The target is a DUF721 domain-containing protein from Candidatus Curtissbacteria, possibly just one domain of it. The site is a mostly helical surface where aromatic and aliphatic side chains lie among charged ones.

Target sequence: MFTRIGSILKTTPGGRRNSGSFLALQVRQAAKGILDKILNDYPEDFAKKVKVKTFKGGVLTVVAPQLMSAELHMRSSGLKKDINKVLGNKLVNGIRFKSS

Starting antibody Fv: VH: EVQLQESGPGLVQPSQSLSITCTVSGFSLTSYGIHWVRQSPGKGLEWLGVILSKGFKIYNAAFISRLSISKDNSKSQVFFKMNSLQTNDTAIYFCVRSDQKSFRLDYWGQGTLVTVSA VL: DVLMTQTPLSLPVSLGDQASISCRSSQTLLNSDGSSSLEWYLQKPGQSPKLLIYKASNRASGVPDRFSGSGSGTDFTLKISRVEAADLGVYYCFQSSDNSLTFGGGTKLEIK

Predicted structure:
Amino acid sequence: MFTRIGSILKTTPGGRRNSGSFLALQVRQAAKGILDKILNDYPEDFAKKVKVKTFKGGVLTVVAPQLMSAELHMRSSGLKKDINKVLGNKLVNGIRFKSS
Amino acid sequence: EVQLQESGPGLVQPSQSLSITCTVSGFSLTSYGIHWVRQSPGKGLEWLGVILSKGFKIYNAAFISRLSISKDNSKSQVFFKMNSLQTNDTAIYFCVRSDQKSFRLDYWGQGTLVTVSA
Amino acid sequence: DVLMTQTPLSLPVSLGDQASISCRSSQTLLNSDGSSSLEWYLQKPGQSPKLLIYKASNRASGVPDRFSGSGSGTDFTLKISRVEAADLGVYYCFQSSDNSLTFGGGTKLEIK
């Protein structure tokens, strides 16, 4: 029986400071996992430059090569949906892309 | 035998749209990316964009507002559309294959001349 | 965008000469594995470009060993040890980077 990551984080002791830090890490790890699935079509040197930088205030920030920005932005709704599905909660409200 | 062949309109009037079809054989569009490159006397070779094997697209920033690339894997066809043509868009347009590991442009089509003239 | 500067613009040679063509990028093309994302293409008169060299120094299939590529990072050279008539045409370097994919302006290899 799998416990959803969101469930685990809610039950983890540690106050607001610790909860925010663990949540952001878990969201970023889930985001990287989803991104890696769509990145396998790109040359490896481009794909590995895609970094999930921060998660704050419901907004996920992703750094990527400028060449990839427009396509990733167009896919942002689908990415957001898939990331939240892995997390088991609607935690990501937006994704922002910055050039690497 | 790997082949790419472009089919375009030849002549286009200013402000109109350009559509070119690239028909490929000897490989699957599900395994390779297809780039578009043009060649003109004034600017030499210009990279325009690519559609990757899973349908992801990258466009040259100078063209992104007026360029669209799509494909039909089952027909082995890649479609190039560029809006709002002007006379300086006169060029030979190539479709070009790359493998999925690099942007190495290993097989080029013959090219199709597009002239933009009133 | 990454600027690619080729020199010379025109290179007149006699058959049998050595030829050397330079390509410089405004930004490093170096990858994490030590390779550089630079290709060389030859366009013979009336033909489409054909790949000669990839990742700066690797000859493509069927390319004679009189063609050699060298350099890393920002400075690259294509050498032809003994020019043949089949080698005449325009040579282009090409780079891929985070921001752009661009060709150099070309170097025309022609008979004196």

All structures and effects on binding here came from a computational model's assessment of the interface, and none was measured. H: and L: mark the binder's heavy and light chains, each numbered sequentially, and unprefixed residues belong to the target. Each step was built on and compared with the best design so far, called the reference.

The first step was H:F103Q in CDR-H3, where the phenylalanine lay against Pro43 and Phe46. The swap was predicted to be harmful, and the model could not place the variant reliably. A polar amide is probably a poor substitute for a ring on this nonpolar patch.

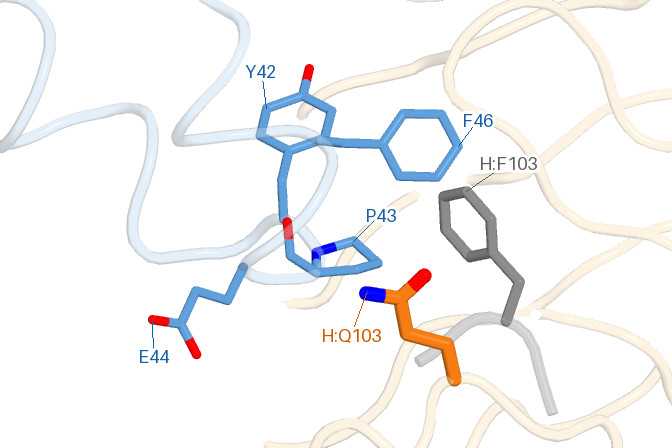
H:F103Q overlaid on the reference pose near Pro43 and Phe46, with the old side chain gray, the new one orange and target residues blue. These views use one predicted model apiece and draw its polar contacts as dashes; the text goes by what most predictions agree on, which may be fewer bonds.

H:G55L added a side chain to a CDR-H2 glycine that only grazed Asp41, Glu71 and Arg75. It was predicted to be harmless but brought no gain, so the reference stood. The leucine merely brushed Asp41, apparently finding little to bury itself against.

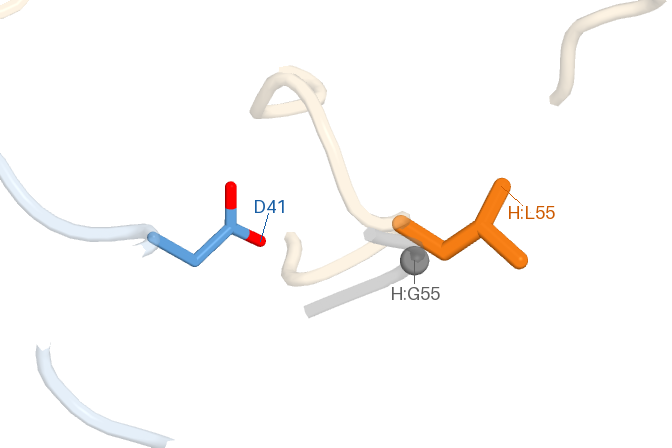
H:G55L beside Asp41.

In the same loop, H:K57H replaced a lysine in marginal contact with Glu71. This variant was superior by the score and became the reference. The histidine hydrogen-bonded to Glu71, perhaps because a short, stiff side chain holds its donor in place better than a mobile lysine does.

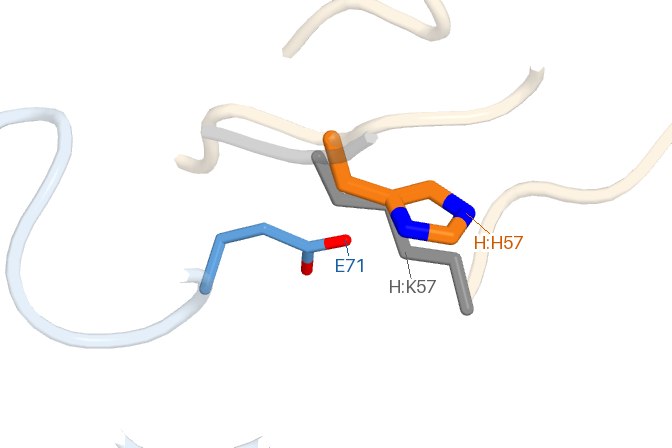
H:K57H beside Glu71.

Next came H:L52Y/H:I58S/L:N99I. H:Leu52 had rested on Asp41 and Tyr42, H:Ile58 on Tyr42 and Leu67, and L:Asn99 in CDR-L3 had skimmed Gln66 and Leu67. The combination was predicted to be very harmful and gave no trustworthy binding mode. Disturbing both aliphatic contacts with Tyr42 is a plausible cause, though no single swap can be blamed.

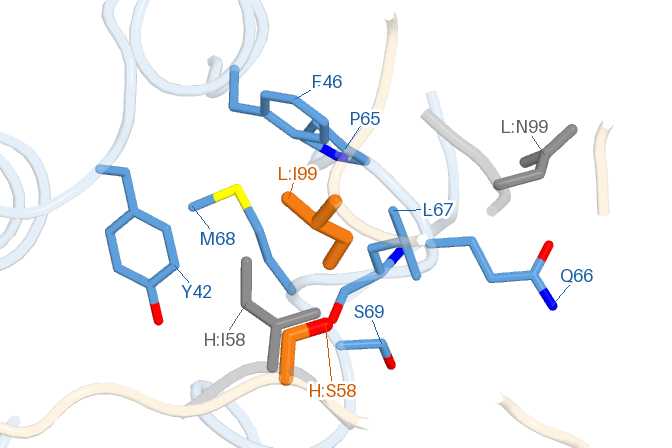
L:N99I and H:I58S overlaid on the reference pose near Tyr42, Gln66 and Leu67.

H:F56Y put a hydroxyl on the CDR-H2 ring that contacted Ile38, Asp41, Tyr42, Glu71 and Arg75. By the score it was level with the reference, and it was not kept. Tyrosine touched the same residues with no new hydrogen bond, while H:Ser53 lost its backbone bond to Asp41.

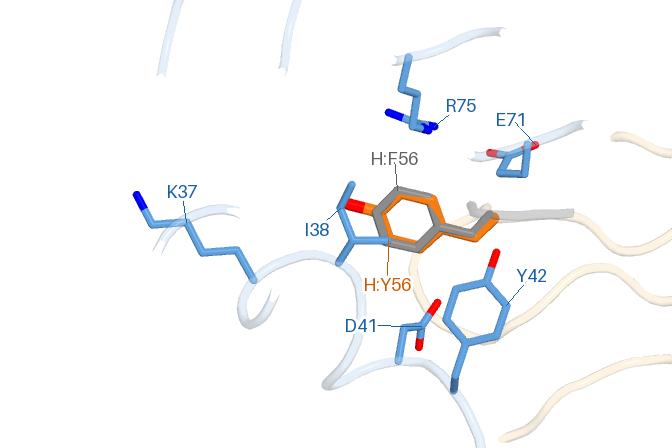
H:F56Y among Ile38, Asp41, Tyr42, Glu71 and Arg75.

H:F56Q exchanged that same ring for an amide. This too was predicted to be neutral, leaving phenylalanine in place. Glutamine hydrogen-bonded to Tyr42, Arg75 and the Ile38 backbone, but no longer packed against Ile38 or Asp41. Polar bonds seemingly made up for lost packing, so an aromatic was not essential here.

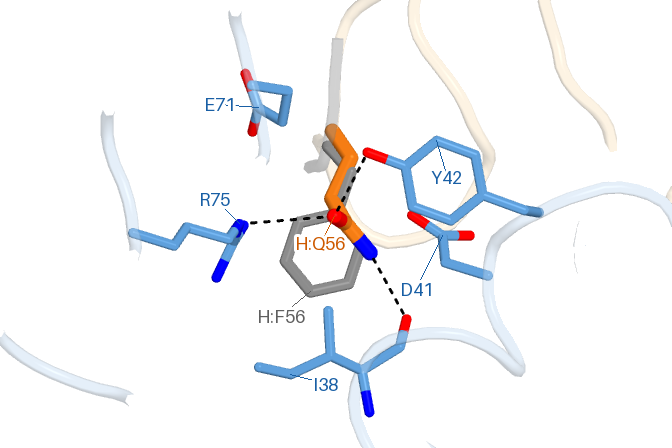
H:F56Q with Ile38, Tyr42 and Arg75.

The following step combined H:K54L/L:L30V/L:S97F. H:Lys54 had hydrogen-bonded to Asn40 and, through its backbone, to Asp41. L:Leu30 had no consistent target contact, and L:Ser97 lightly touched Phe46 and Leu67. The result was far inferior by the score, with no dependable pose. Leucine cannot make the lysine's side-chain hydrogen bond, which makes it a suspect, but it was never tested alone.

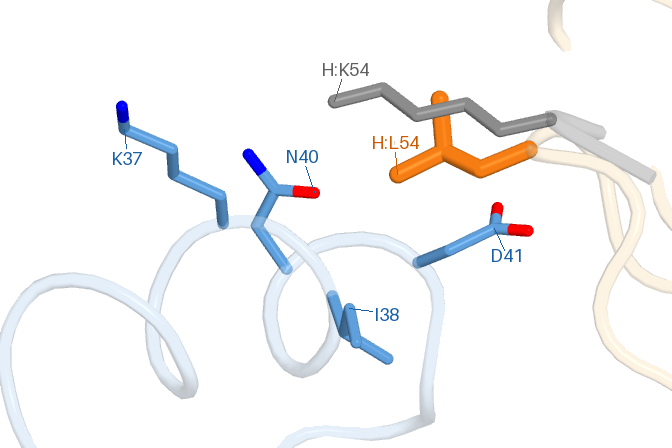
H:K54L overlaid on the reference pose near Asn40 and Asp41.

H:F56M returned to the phenylalanine lying across Ile38, Asp41, Tyr42, Glu71 and Arg75. The swap was predicted to be very helpful and was carried forward. Methionine preserved those contacts, and new backbone hydrogen bonds appeared from H:Gly55 and H:Met56 to Asp41 and from H:His57 to Glu71. Being more pliable than either ring and less polar than glutamine, it may have let the loop settle while still covering Ile38.

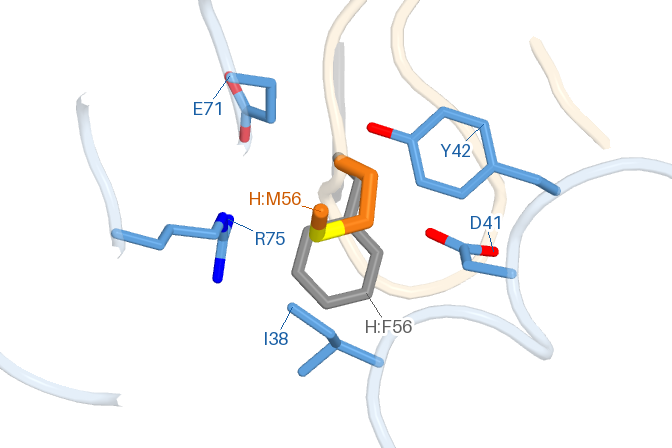
H:F56M among Ile38, Asp41, Tyr42, Glu71 and Arg75.

H:I58Y enlarged the CDR-H2 residue that sat against Tyr42 and Leu67. The variant proved far inferior by the score. Tyrosine reached Phe46 and Met68 as well, but L:Asp98 lost its packing against Lys49, and L:Asp33 no longer lay near Asp45. The added bulk may have shifted the light chain's seating, a reminder that touching more residues need not mean fitting better.

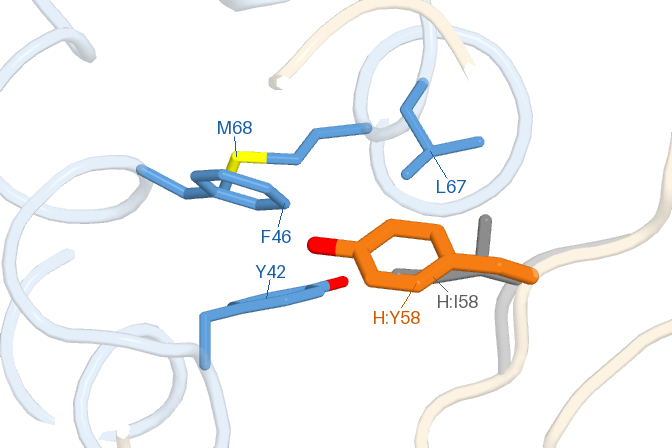
H:I58Y with Tyr42, Phe46, Leu67 and Met68.

H:S53D changed a CDR-H2 serine that hydrogen-bonded to Asp41 through both side chain and backbone. The predicted effect was strongly harmful. Only the backbone bond survived, and the new carboxylate sat close to that of Asp41, so an attraction had probably become a repulsion.

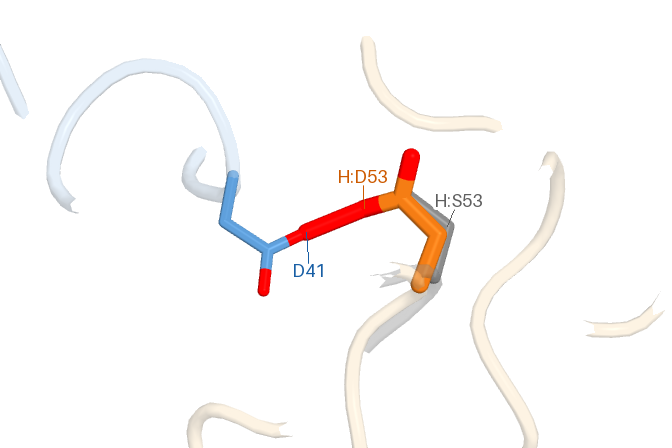
H:S53D beside Asp41.

L:N99D altered the asparagine at the edge of Gln66 and Leu67. It was predicted to be helpful and joined the reference. Aspartate nestled against Phe46, Pro65, Leu67 and Met68 and hydrogen-bonded to the Leu67 and Met68 backbone. These residues lie near the start of a helix, where free NH groups suit a carboxylate, which likely explains the gain.

The interface also rearranged. H:His57 gained a backbone bond to Tyr42, L:Ser97 gained one to Lys49, and H:Ile58 reached Met68. H:Met56 let go of Glu71, L:Asp98 left Lys49, and L:Asp33 moved away from the like charge of Asp45.

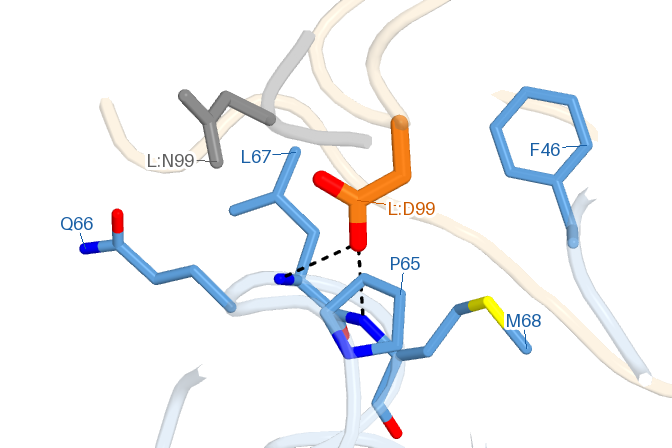
L:N99D with Phe46, Pro65, Leu67 and Met68, the earlier binder overlaid on the new pose.

Then came H:I58L/L:S97F/L:D98N. H:Ile58 had contacted Tyr42, Leu67 and Met68, L:Ser97 had its backbone bond to Lys49, and L:Asp98 just brushed Phe46. Together they were superior by the score, and all three were retained. Each new residue kept its predecessor's contacts, while L:Asp99 lost packing against Met68, so the contacts do not explain the gain. The result did show that L:S97F, part of an earlier losing combination, could be accommodated in this background.

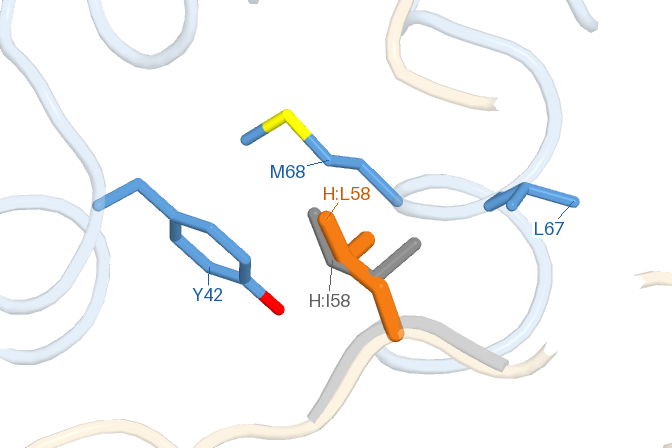
H:I58L with Tyr42, Leu67 and Met68.

L:D99Y replaced the aspartate that touched Phe46, Pro65 and Leu67 and bonded to the Leu67 and Met68 backbone. It was predicted to be severely harmful. Tyrosine gave up those contacts and bonded to the backbone of the target's Ser100 instead. Among other shifts, the hydrogen bonds from H:His57 to Glu71 and from L:Phe97 to Lys49 disappeared. The ring probably could not fit where the carboxylate had sat.

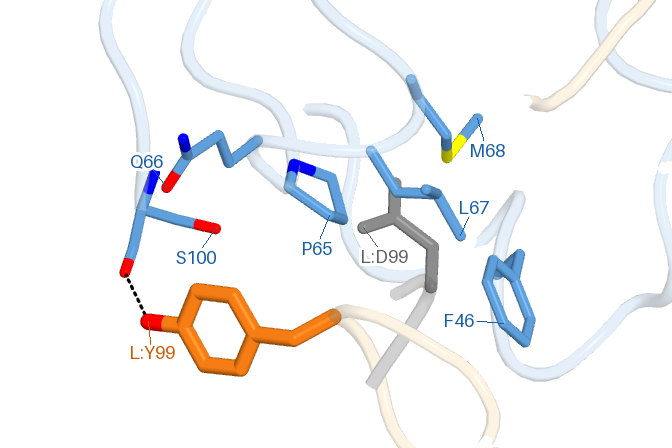
L:D99Y with Leu67, Met68 and the target's Ser100.

L:D99F put a purely nonpolar ring in place of the same backbone-bonded aspartate. By the score, this was also far inferior. Phenylalanine did contact Phe46, Lys49, Pro65, Leu67 and Met68, but it made no hydrogen bonds, and L:Phe97 again lost its bond to Lys49. Nonpolar contact apparently could not replace capping the helix.

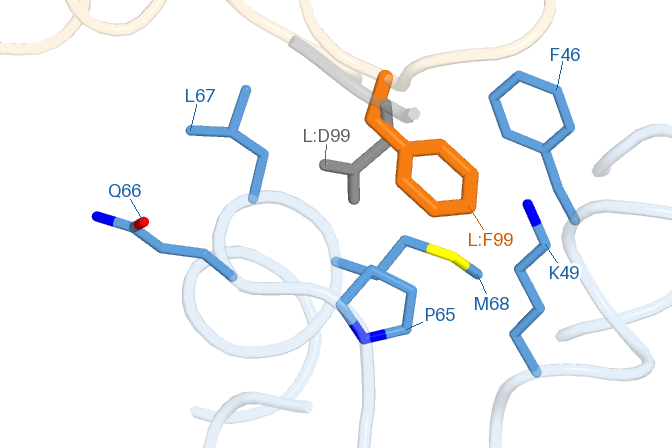
L:D99F among Phe46, Lys49, Pro65, Leu67 and Met68.

H:S53T/H:F103Y/L:S96R changed the serine bonded to Asp41, the ring against Pro43 and Phe46, and a CDR-L3 serine that grazed Phe46. The set was predicted to be harmful and was dropped. Yet threonine and tyrosine kept the old contacts, L:Arg96 formed a salt bridge with Asp45, and H:Gln100 gained a bond to the Asp41 backbone. These contacts leave the loss unexplained, and it cannot be assigned to one swap.

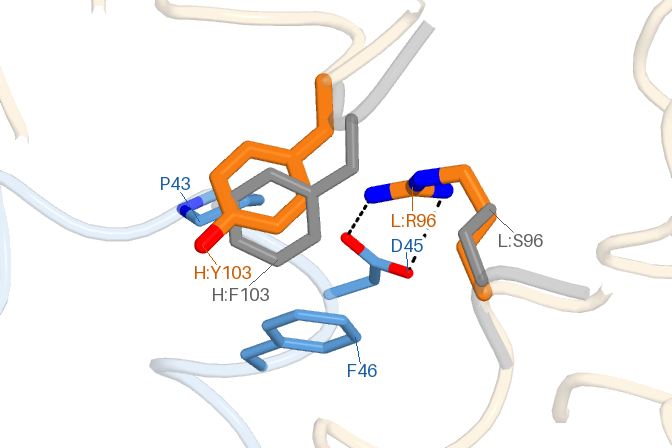
H:F103Y and L:S96R near Pro43, Asp45 and Phe46.

H:Y59W enlarged a CDR-H2 residue in glancing contact with Leu67. It came out inferior by the score. Tryptophan only skimmed Leu67 and Glu71, while H:His57 lost its side-chain hydrogen bond and packing with Glu71. The larger ring may have crowded out that interaction.

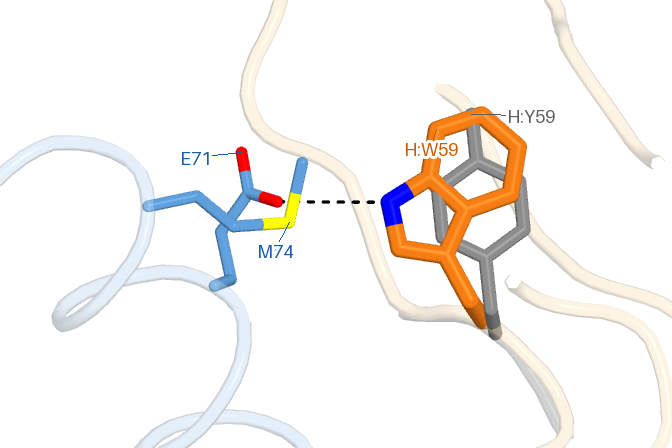
H:Y59W near Glu71 and Met74.

L:N98R introduced a positive charge where asparagine had hardly touched Phe46. It was predicted to be harmless, with no advantage, and the reference was unchanged. Arginine made only faint contact with Phe46 and the target's Ser100, suggesting that this position had become peripheral.

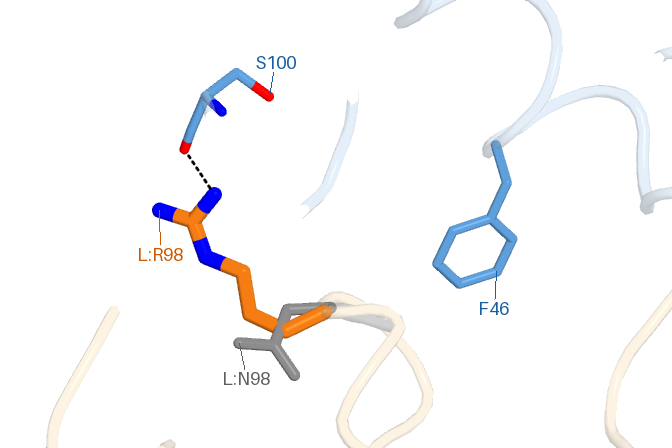
L:N98R near Phe46 and the target's Ser100.

The best design overall carried H:F56M/H:K57H/H:I58L/L:S97F/L:D98N/L:N99D. It was far superior to the start by the score, with a confidently modelled interface.

Final sequence: VH: EVQLQESGPGLVQPSQSLSITCTVSGFSLTSYGIHWVRQSPGKGLEWLGVILSKGMHLYNAAFISRLSISKDNSKSQVFFKMNSLQTNDTAIYFCVRSDQKSFRLDYWGQGTLVTVSA VL: DVLMTQTPLSLPVSLGDQASISCRSSQTLLNSDGSSSLEWYLQKPGQSPKLLIYKASNRASGVPDRFSGSGSGTDFTLKISRVEAADLGVYYCFQSFNDSLTFGGGTKLEIK

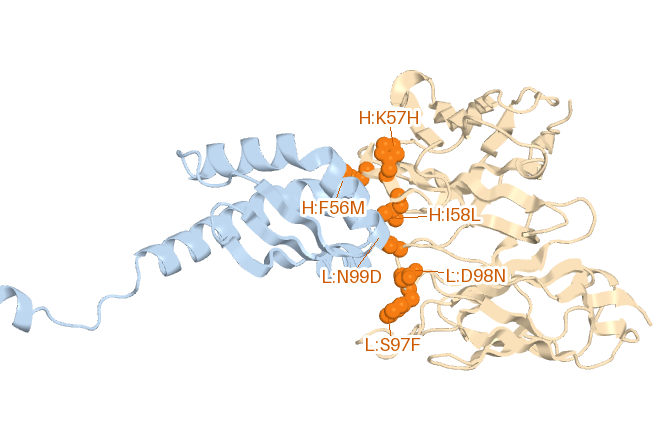
The final complex, with the target pale blue, the binder pale orange and side chains that differ from the start shown as orange spheres.

The predictions favor a binder whose CDR-H2 wraps Asp41 and Tyr42, with hydrogen bonds to Asp41 from the loop's backbone and H:Ser53. Flexible, nonpolar H:Met56 suits the surface around Ile38, and H:His57 supplies a partner for Glu71. H:Leu52 and H:Leu58 give Tyr42 aliphatic cover and H:Lys54 bonds to Asn40, although those side chains were never shown to matter in isolation. Pro43 and Phe46 are best met by a ring such as H:Phe103, and the Leu67 and Met68 backbone by the small carboxylate of L:Asp99.

The predictions argue against an acid at H:53, glutamine at H:103, aromatic bulk at H:58 or L:99, and tryptophan at H:59. Larger side chains at H:55 and L:98 were tolerated but added nothing.